# Editing a nanobody against a DUF2635 domain-containing protein

The target is a DUF2635 domain-containing protein, or possibly one domain of it. Its binding site spans strands, the adjoining loops and aromatic residues in helices.

Target sequence: MFIISKRRVILPSSDGTKAHTVPRDYVGEIPDWAADTDYFRALVADGKIGVPESRKDKDTQETAEKPVKVRRGDKTTEE

Starting nanobody (VHH): QLQLVESGGGLVQAGGSMRLSCAASGTGIIELAGWHRQAPGKQRELVARIIDDDTKYDDSVKGRFTISRDNTKNTVYLQMNSLKVEDTAVYYCAALFDTDDDYAVDVEFYWGQGTQVTVSS

The predicted pose of the binder on its target:
């Protein structure tokens, strides 16, 4: 499933044995099992995760634009 | 070093109550936590999990068990009421710890050693 998230989010699996971590400023795909949960649906309903109709959704300024390929500043990679 | 320390298990009569605790050692802050259980001859199953203020329960324990978190003690609790013989199992705490890096994607689940809960009729 294609999503937009401006915040870091942890998406637990329904069986509680794994989780998918969405980094800050993420635009891209997530596993279907991470999206097929009541928790994920609640995050979408609260506006914390965006789910556009397509990757080229004409109503979104925060989707499908290419500046998102650089997600991390270099200042944290030294750690 | 990050560790999960479970406590509170033991023997209890049916209809009784018991509270399990799972404390994180070290400086890690629990972000996602859950209680799992494994009865003899069965697979480990999720009993309850908590992330932020969102909770989820297995249908068999709804209304009887309550998961909660005290961030000042970095501890997660499972309050078990109206216990039944079928609740007999080893109970495991599992957690993900928070990270200072909002861009980090590699996280590791930590598991406790397990605590036995035995419910007698």
């Amino acid at each position: 499933m294609f999503i937009i998230s401006k915040r870091r989010v942890i998406l637990p699996s329904s069986d509680g044995t794994k989780a998918h971590t969405v980094p800050r400023d993420y635009v891209g795909e997530i596993p279907d099992w991470a999206a097929d949960t009541d928790y994920f649906r609640a995050l979408v309903a609260d506006g914390k995760i965006g789910v556009p109709e397509s990757r080229k959704d004409k109503d979104t300024q925060e989707t499908a634009e290419k500046p998102v390929k650089v997600r991390r500043g270099d200042k944290t990679t030294e750690e | 070093q990050l560790q999960l320390v479970e406590s509170g298990g033991g023997l209890v009569q049916a209809g009784g109550s018991m509270r399990l605790s799972c404390a994180a050692s070290g400086t890690g802050i629990i972000e996602l936590a859950g209680w799992h259980r494994q009865a003899p001859g069965k697979q480990r199953e999720l009993v309850a999990r908590i992330i932020d203020d969102d909770t989820k329960y297995d249908d068999s324990v709804k209304g009887r068990f309550t998961i909660s978190r005290d961030n000042t003690k970095n501890t997660v609790y499972l309050q078990m009421n109206s216990l039944k013989v079928e609740d007999t199992a080893v109970y495991y705490c599992a957690a993900l710890f928070d990270t200072d890096d909002d861009y980090a994607v590699d996280v590791e689940f930590y598991w406790g050693q397990g605590t036995q809960v035995t419910v007698s009729s």

All structures and binding changes here are computational predictions rather than observations. Numbering is sequential along each chain, not by an antibody scheme, and every edit is made in the binder.

## p.Glu31Thr + p.Arg49Tyr

Probably, p.Glu31Thr + p.Arg49Tyr leaves the modelled binder holding the target less tightly. In the starting binder, Glu31 of CDR1 forms a salt bridge with target Arg8 and rests on target Ile10, while Arg49 of CDR2 lies against target Pro12. The variant cannot be placed reliably, so loss of the charge pair is only a plausible cause.

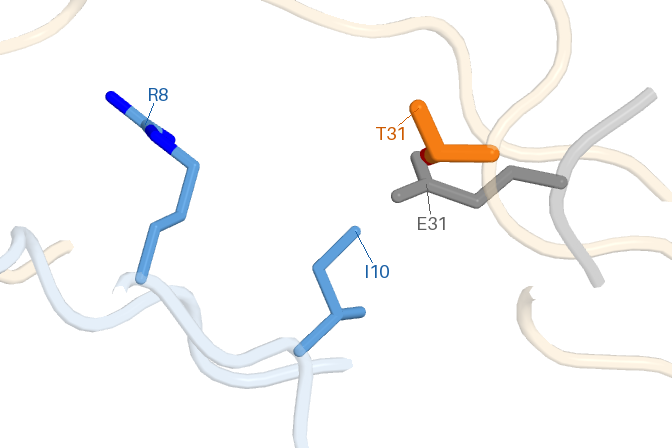
The p.Glu31Thr edit beside target Arg8 and Ile10, with the old side chain gray, the new one orange and target residues blue. The close-ups each come from a single predicted structure, whose polar contacts are dashed; the text goes by what most predictions agree on, which may be fewer bonds.

## p.Asp102Glu + p.Tyr103Arg + p.Val105Ile

The binder bearing p.Asp102Glu + p.Tyr103Arg + p.Val105Ile is predicted to perform like the starting design, which stays. CDR3 gives up its contacts with target Arg24 and Asp25 as the pose shifts. Binder Ile105 and Val107 instead pair with the backbone of target Thr21 and Ala19, apparently an even trade.

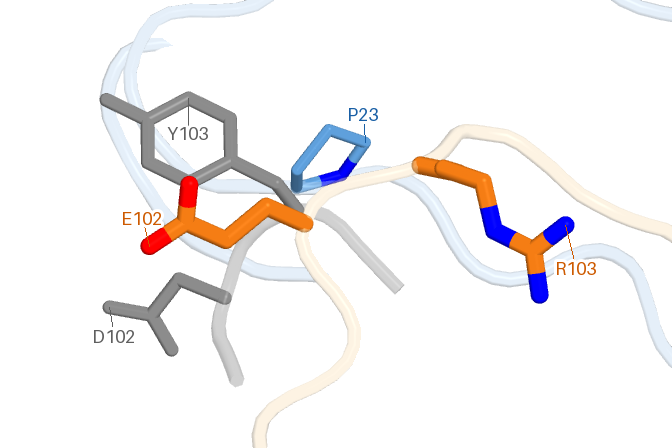
The p.Asp102Glu + p.Tyr103Arg edits near target Pro23, with the old binder laid onto the new pose.

## p.Leu32Thr + p.Arg49Tyr

This variant carries p.Leu32Thr + p.Arg49Tyr and matches the starting design in computed binding, so it is not kept. Binder Leu32 covers target Ile10 and Pro12, whereas the smaller threonine only grazes Ile10. Tyrosine preserves the arginine's contact with target Pro12. In the shifted pose, new CDR3 contacts with target Thr21, Val22 and Tyr26 may offset the losses.

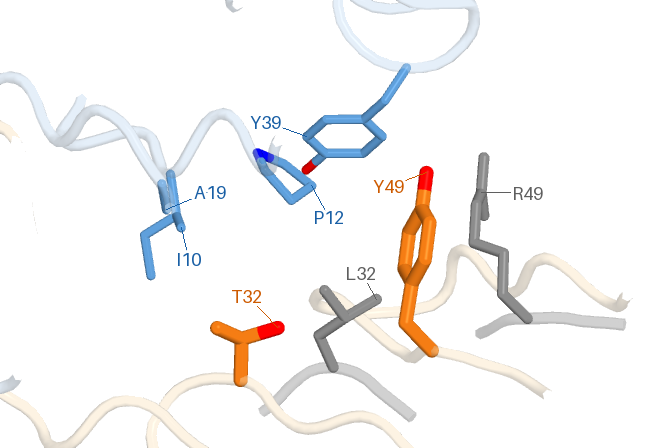
The p.Leu32Thr + p.Arg49Tyr edits with target Ile10, Pro12, Ala19 and Tyr39.

## p.Tyr103Trp + p.Ala104Gln + p.Phe109Asp

Applied to this binder, p.Tyr103Trp + p.Ala104Gln + p.Phe109Asp is predicted to be strongly detrimental. The original CDR3 residues meet target Arg24 and Asp25, Arg8, and Lys18 and Ala19, respectively. No dependable pose emerges. Replacing a packed aromatic ring with a carboxylate could be costly, but the edits cannot be separated.

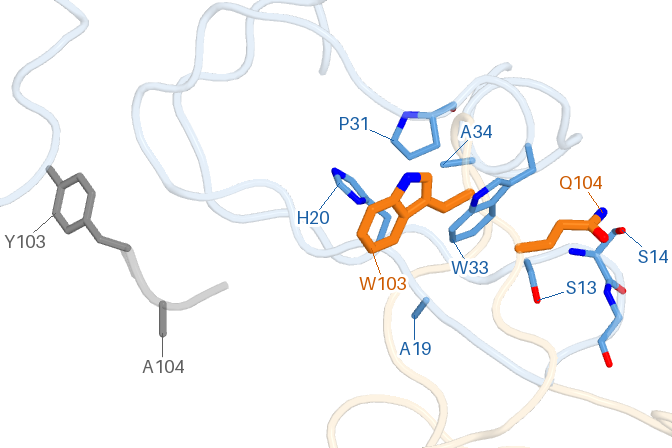
The p.Tyr103Trp + p.Ala104Gln edits, laid onto the earlier pose, near target Ser14, His20 and Trp33.

## p.Asp102Gly + p.Asp106Thr

Probably, p.Asp102Gly + p.Asp106Thr leaves modelled binding about as tight, and the starting design stays. Binder Asp106 has no stable partner, but threonine there hydrogen-bonds to target His20 and nestles against target Lys18, Trp33 and Val68. Meanwhile the pose shifts and CDR3 releases target Arg24 and Asp25, which may cancel the gain.

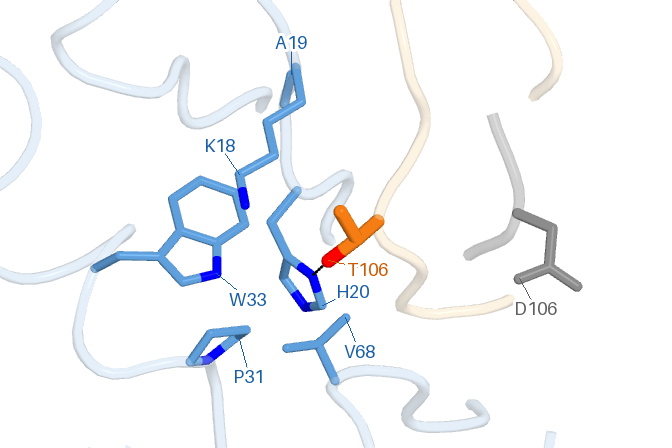
The p.Asp106Thr edit near target Lys18, His20, Trp33 and Val68, with the old binder laid onto the new pose.

## p.Asp102Lys + p.Tyr103Phe + p.Ala104Glu

The binder bearing p.Asp102Lys + p.Tyr103Phe + p.Ala104Glu is predicted to underperform the starting design. Lysine cannot keep the aspartate's salt bridge to target Arg24, and the other new residues only skim the target. Binder Val105 also leaves target Pro23. CDR3 seems to lose its old hold without finding another.

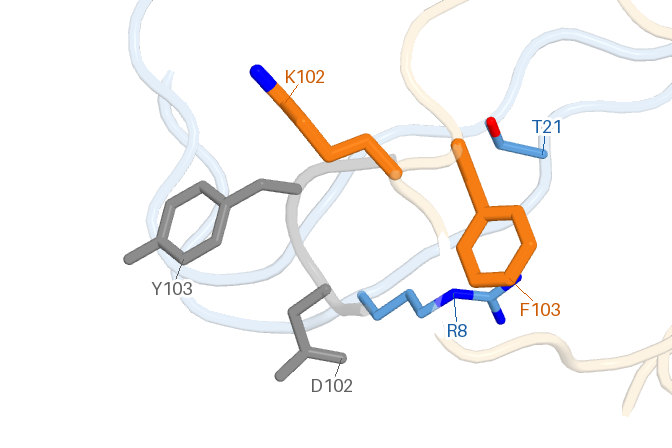
The p.Asp102Lys + p.Tyr103Phe edits near target Arg8 and Thr21, with the old binder laid onto the new pose.

## p.Ile51Leu + p.Asp106Thr

This variant carries p.Ile51Leu + p.Asp106Thr and outperforms the starting design in computed binding, becoming the best design so far. In CDR2, leucine covers target Ile10, Pro12 and Tyr39 just as isoleucine does. Unlike the aspartate, binder Thr106 hydrogen-bonds to target His20 and leans on target Trp33, a setting that suits a side chain with both a hydroxyl and a methyl group.

The pose shifts, taking binder Asp102 off target Arg24, bringing binder Ala104 onto target Tyr26 and pairing binder Val105 with the backbone of target Thr21. This arrangement may explain the gain, although neither edit is tested alone.

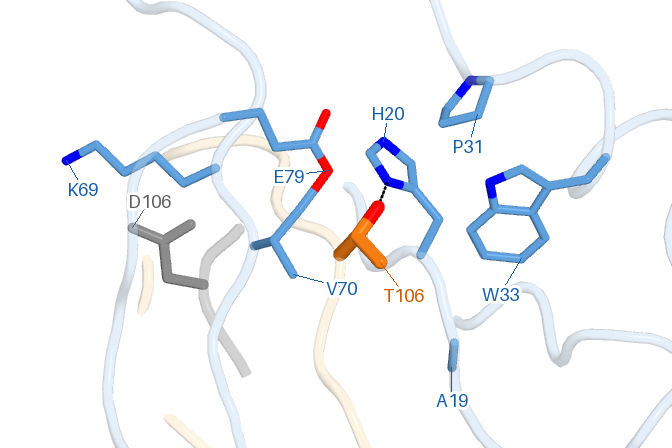
The p.Asp106Thr edit near target His20 and Trp33, with the old binder laid onto the new pose.

## p.Thr99Asp + p.Tyr103Met + p.Phe109Thr

Applied to the best design so far, p.Thr99Asp + p.Tyr103Met + p.Phe109Thr is predicted to be neutral and is not kept. Binder positions 99 and 103 remain peripheral. Binder Thr109 covers less than the phenylalanine, which spans target Gly16 to Ala19, but retains the backbone pairing with target Thr17. The ring therefore appears dispensable here.

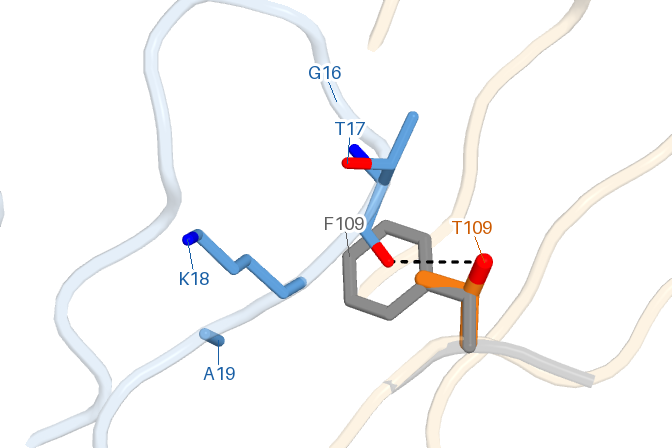
The p.Phe109Thr edit beside target Gly16, Thr17, Lys18 and Ala19.

## p.Glu31Tyr + p.Thr106Asp + p.Glu108Thr

Probably, p.Glu31Tyr + p.Thr106Asp + p.Glu108Thr leaves modelled binding far weaker. The edits remove the acid paired with target Arg8 and the threonine facing target His20 and Trp33. Those losses seem likelier causes than replacing the marginal binder Glu108, but the variant's pose is too uncertain to tell.

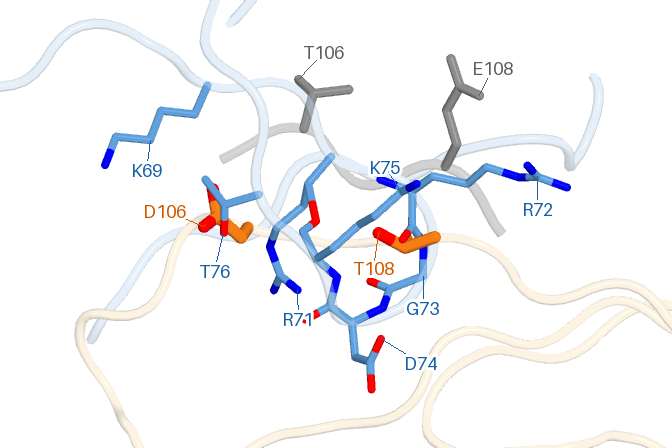
The p.Thr106Asp + p.Glu108Thr edits, laid onto the earlier pose, near target Lys69, Arg71 and Arg72.

## p.Ala104Trp + p.Val105Gln + p.Val107Glu

The binder bearing p.Ala104Trp + p.Val105Gln + p.Val107Glu is predicted to fall far below the best design so far. Binder Ala104 fits against target Val22 and Tyr26, while tryptophan lies on target Pro23, Tyr26 and Val68 in a shifted pose. Backbone pairing survives, but backbone hydrogen bonds to target His20 are lost. Added bulk and polarity may fit poorly along this strand.

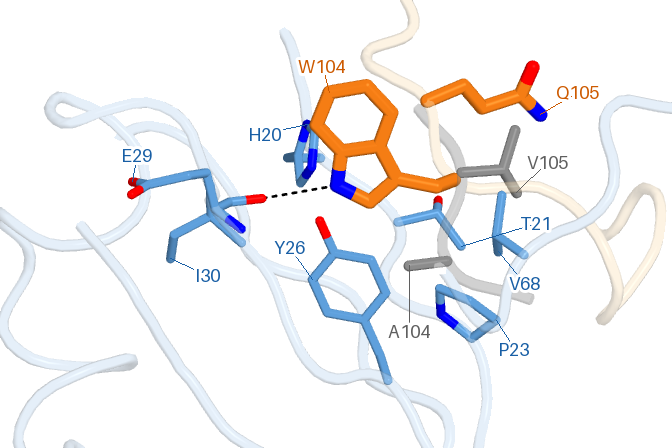
The p.Ala104Trp + p.Val105Gln edits with target His20, Thr21, Pro23, Tyr26 and Val68.

## p.Asp101Tyr + p.Asp102Gly

This variant carries p.Asp101Tyr + p.Asp102Gly and outperforms the best design so far in computed binding, so both edits go forward. Both CDR3 aspartates only brush target Pro23, and their replacements touch target Thr21 and Pro23 as lightly. The contacts do not explain the gain. Reduced negative charge or an easier turn at glycine might contribute.

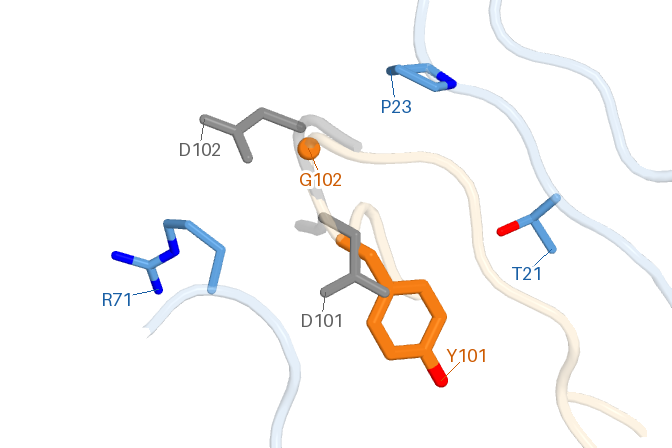
The p.Asp101Tyr + p.Asp102Gly edits near target Thr21, Pro23 and Arg71.

## p.Asp54Trp + p.Asp98Trp + p.Phe109Asp

Applied to this binder, p.Asp54Trp + p.Asp98Trp + p.Phe109Asp is predicted to be highly detrimental. Beforehand, binder Asp54 rests on target Tyr39, binder Asp98 forms a salt bridge with target Arg8, and binder Phe109 lies along target Gly16 to Lys18. The variant has no trustworthy placement. Aspartate at 109 is again suspect, though two large indoles could also be responsible.

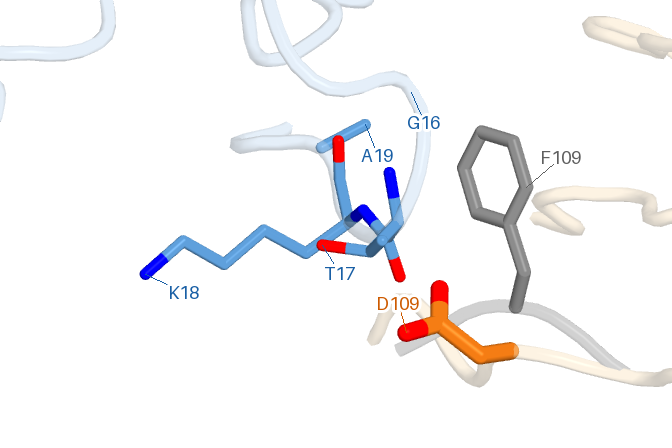
The p.Phe109Asp edit, laid onto the earlier pose, beside target Gly16 to Ala19.

## p.Leu32Val + p.Leu96Val + p.Thr99Gly

Probably, p.Leu32Val + p.Leu96Val + p.Thr99Gly leaves modelled binding tighter, and it becomes the best design so far. Binder Leu32 by now packs only against target Pro12, whereas valine also reaches target Ile10. In CDR3, Val96 stays on target Ile10 and Gly99 keeps the backbone hydrogen bond to target Arg8.

Binder Lys56 also regains its bond to the backbone of target Ser14, and binder Val107 settles against target Ala19. Smaller side chains may let the surfaces fit more closely, but no single edit can be credited.

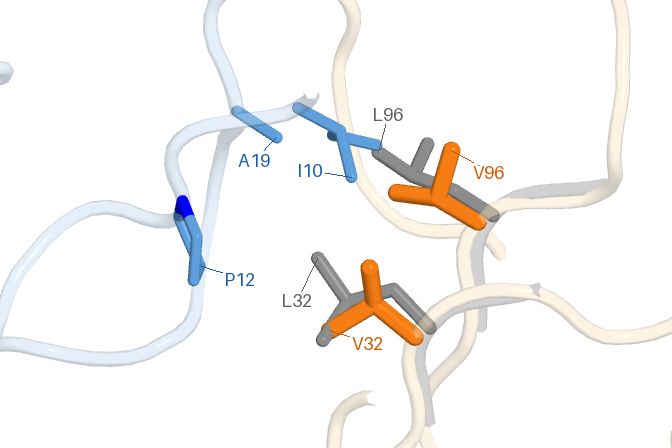
The p.Leu32Val + p.Leu96Val edits with target Ile10, Pro12 and Ala19.

## p.Leu51Trp + p.Asp52Met + p.Asp54Ile

The binder bearing p.Leu51Trp + p.Asp52Met + p.Asp54Ile is expected to underperform the best design so far by a wide margin. Tryptophan keeps target Ile10 and reaches target Leu43, but abandons the leucine's contacts with target Pro12 and Tyr39. Methionine finds no lasting partner, and isoleucine stays on target Tyr39. The indole may be too large for this hydrophobic patch.

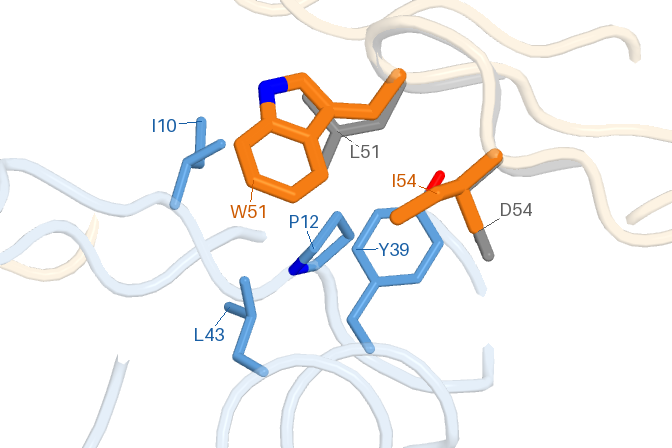
The p.Leu51Trp + p.Asp54Ile edits with target Ile10, Pro12, Tyr39 and Leu43.

## p.Thr106Trp + p.Val107Ser + p.Phe109Asp

This variant carries p.Thr106Trp + p.Val107Ser + p.Phe109Asp and falls far short of the best design so far in computed binding. The replaced residues hold CDR3 along target Gly16 to His20 and against target Trp33. With no reliable pose, disruption of that stretch remains an inference.

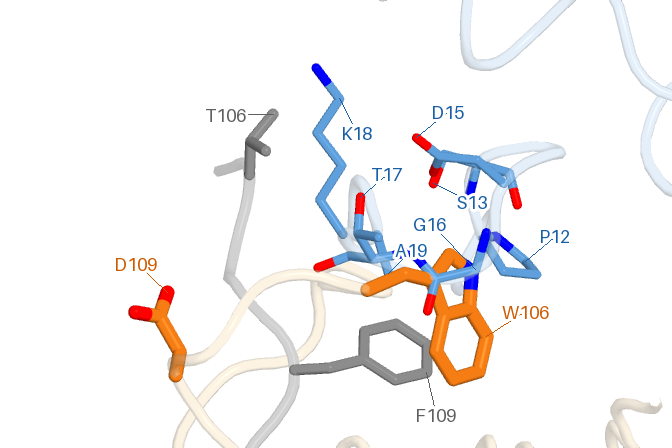
The p.Thr106Trp + p.Phe109Asp edits, laid onto the earlier pose, near target Asp15 to Ala19.

## p.Glu31Asp + p.Leu51His + p.Asp54Glu

Applied to this binder, p.Glu31Asp + p.Leu51His + p.Asp54Glu is predicted to weaken binding greatly. Binder Asp31 keeps its charge but loses the salt bridge to target Arg8, presumably because it is shorter. Histidine gains a hydrogen bond to target Tyr39 but leaves target Pro12, putting a polar ring on a largely nonpolar patch. Binder position 54 still contacts target Tyr39.

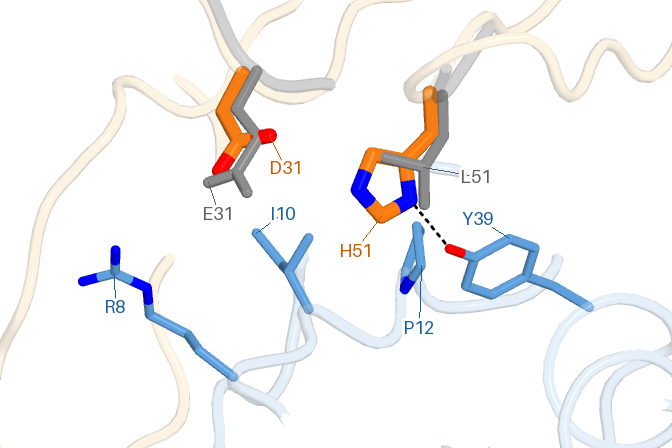
The p.Glu31Asp + p.Leu51His edits with target Arg8, Ile10, Pro12 and Tyr39.

## p.Gly99Trp + p.Ala104Tyr

Probably, p.Gly99Trp + p.Ala104Tyr leaves modelled binding much weaker. Large rings replace the glycine bonded to target Arg8 and the alanine tucked against target Val22 and Tyr26. The new pose is unresolved, but crowding would fit the poor predictions for every variant that enlarges binder position 104.

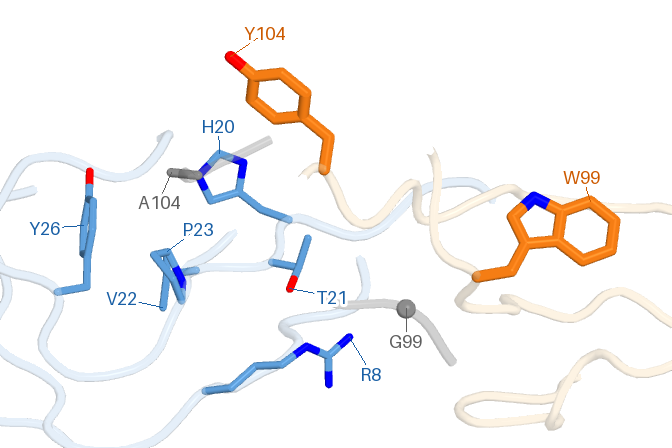
The p.Gly99Trp + p.Ala104Tyr edits, laid onto the earlier pose, near target Arg8, Val22 and Tyr26.

## p.Val32Ala + p.Arg49Ser + p.Tyr101Phe

The binder bearing p.Val32Ala + p.Arg49Ser + p.Tyr101Phe is predicted to perform far worse than the best design so far. Alanine and serine both lose target Pro12, and alanine scarcely reaches target Ile10. Hydrogen bonds to target Ser14 and Arg8 also disappear, while either ring at binder position 101 merely grazes target Thr21. The shortened side chains likely leave the patch underfilled.

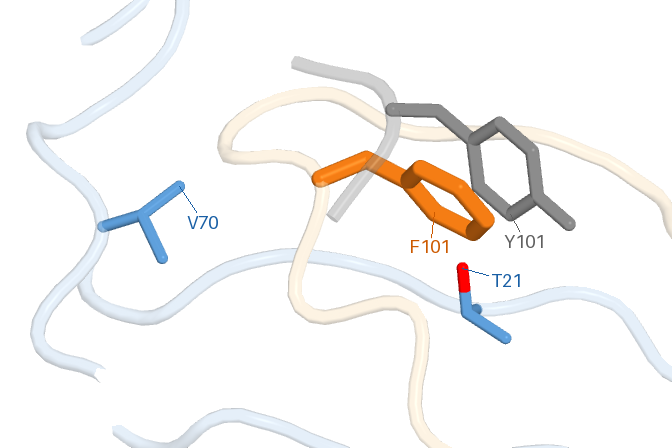
The p.Tyr101Phe edit near target Thr21 and Val70, with the old binder laid onto the new pose.

## p.Asp98Gly + p.Glu108Asp

This variant carries p.Asp98Gly + p.Glu108Asp and matches the best design so far in computed binding, so it is not kept. Binder Asp98 now only brushes target Arg8, so glycine seems to sacrifice little. Either acid at binder position 108 sits at the fringe of target Thr17 and Lys18.

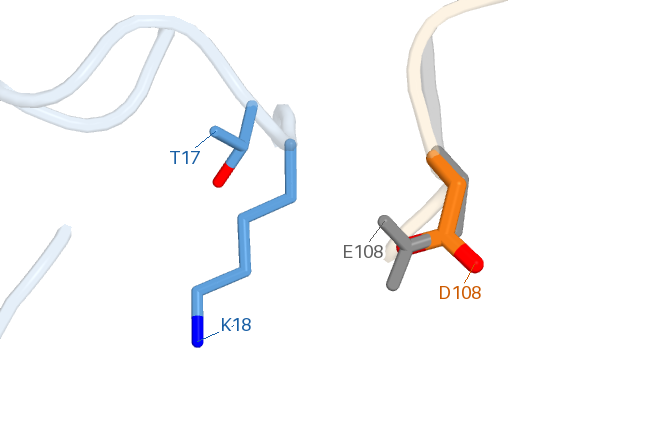
The p.Glu108Asp edit beside target Thr17 and Lys18.

## The final design

The overall best design carries p.Leu32Val + p.Ile51Leu + p.Leu96Val + p.Thr99Gly + p.Asp101Tyr + p.Asp102Gly + p.Asp106Thr. It is predicted to bind far better than the start, with a confidently modelled interface.

Final sequence: QLQLVESGGGLVQAGGSMRLSCAASGTGIIEVAGWHRQAPGKQRELVARILDDDTKYDDSVKGRFTISRDNTKNTVYLQMNSLKVEDTAVYYCAAVFDGDYGYAVTVEFYWGQGTQVTVSS

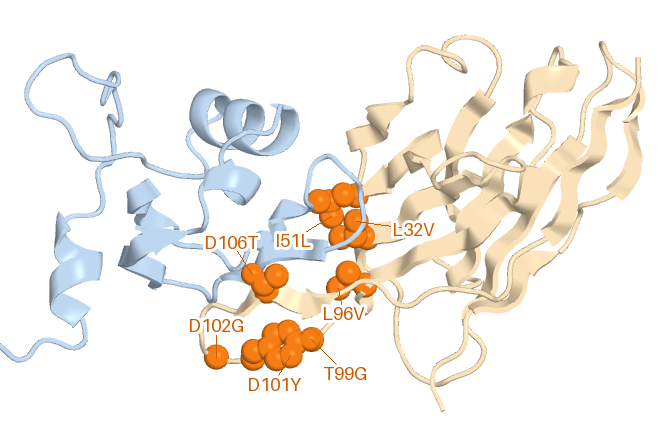
The whole final complex, with the target pale blue, the binder pale orange and side chains that differ from the start as orange spheres.

## What this target wants from a binder

The predictions favor medium-sized aliphatic side chains over target Ile10, Pro12 and Tyr39, supplied by binder Val32, Leu51 and Val96. Beside them, binder position 49 appears to need enough length to reach target Pro12, and position 31 a glutamate to reach target Arg8. Binder His36, Leu46 and Lys56, never varied, hold the target loop from Ser14 to Gly16.

They also favor a CDR3 whose backbone at 105, 107 and 109 pairs with target Thr21, Ala19 and Thr17. A small alanine at binder position 104 suits target Val22 and Tyr26, and threonine at 106 suits target His20 and Trp33. Binder Gly99, Tyr101 and Gly102 accompany predicted gains for less clear reasons.

Because the edits come in groups, the cautions are inferences. The predictions argue against tryptophan or histidine at binder position 51, larger residues at 104, aspartate at 109, replacing Glu31, and shortening 32 and 49 together.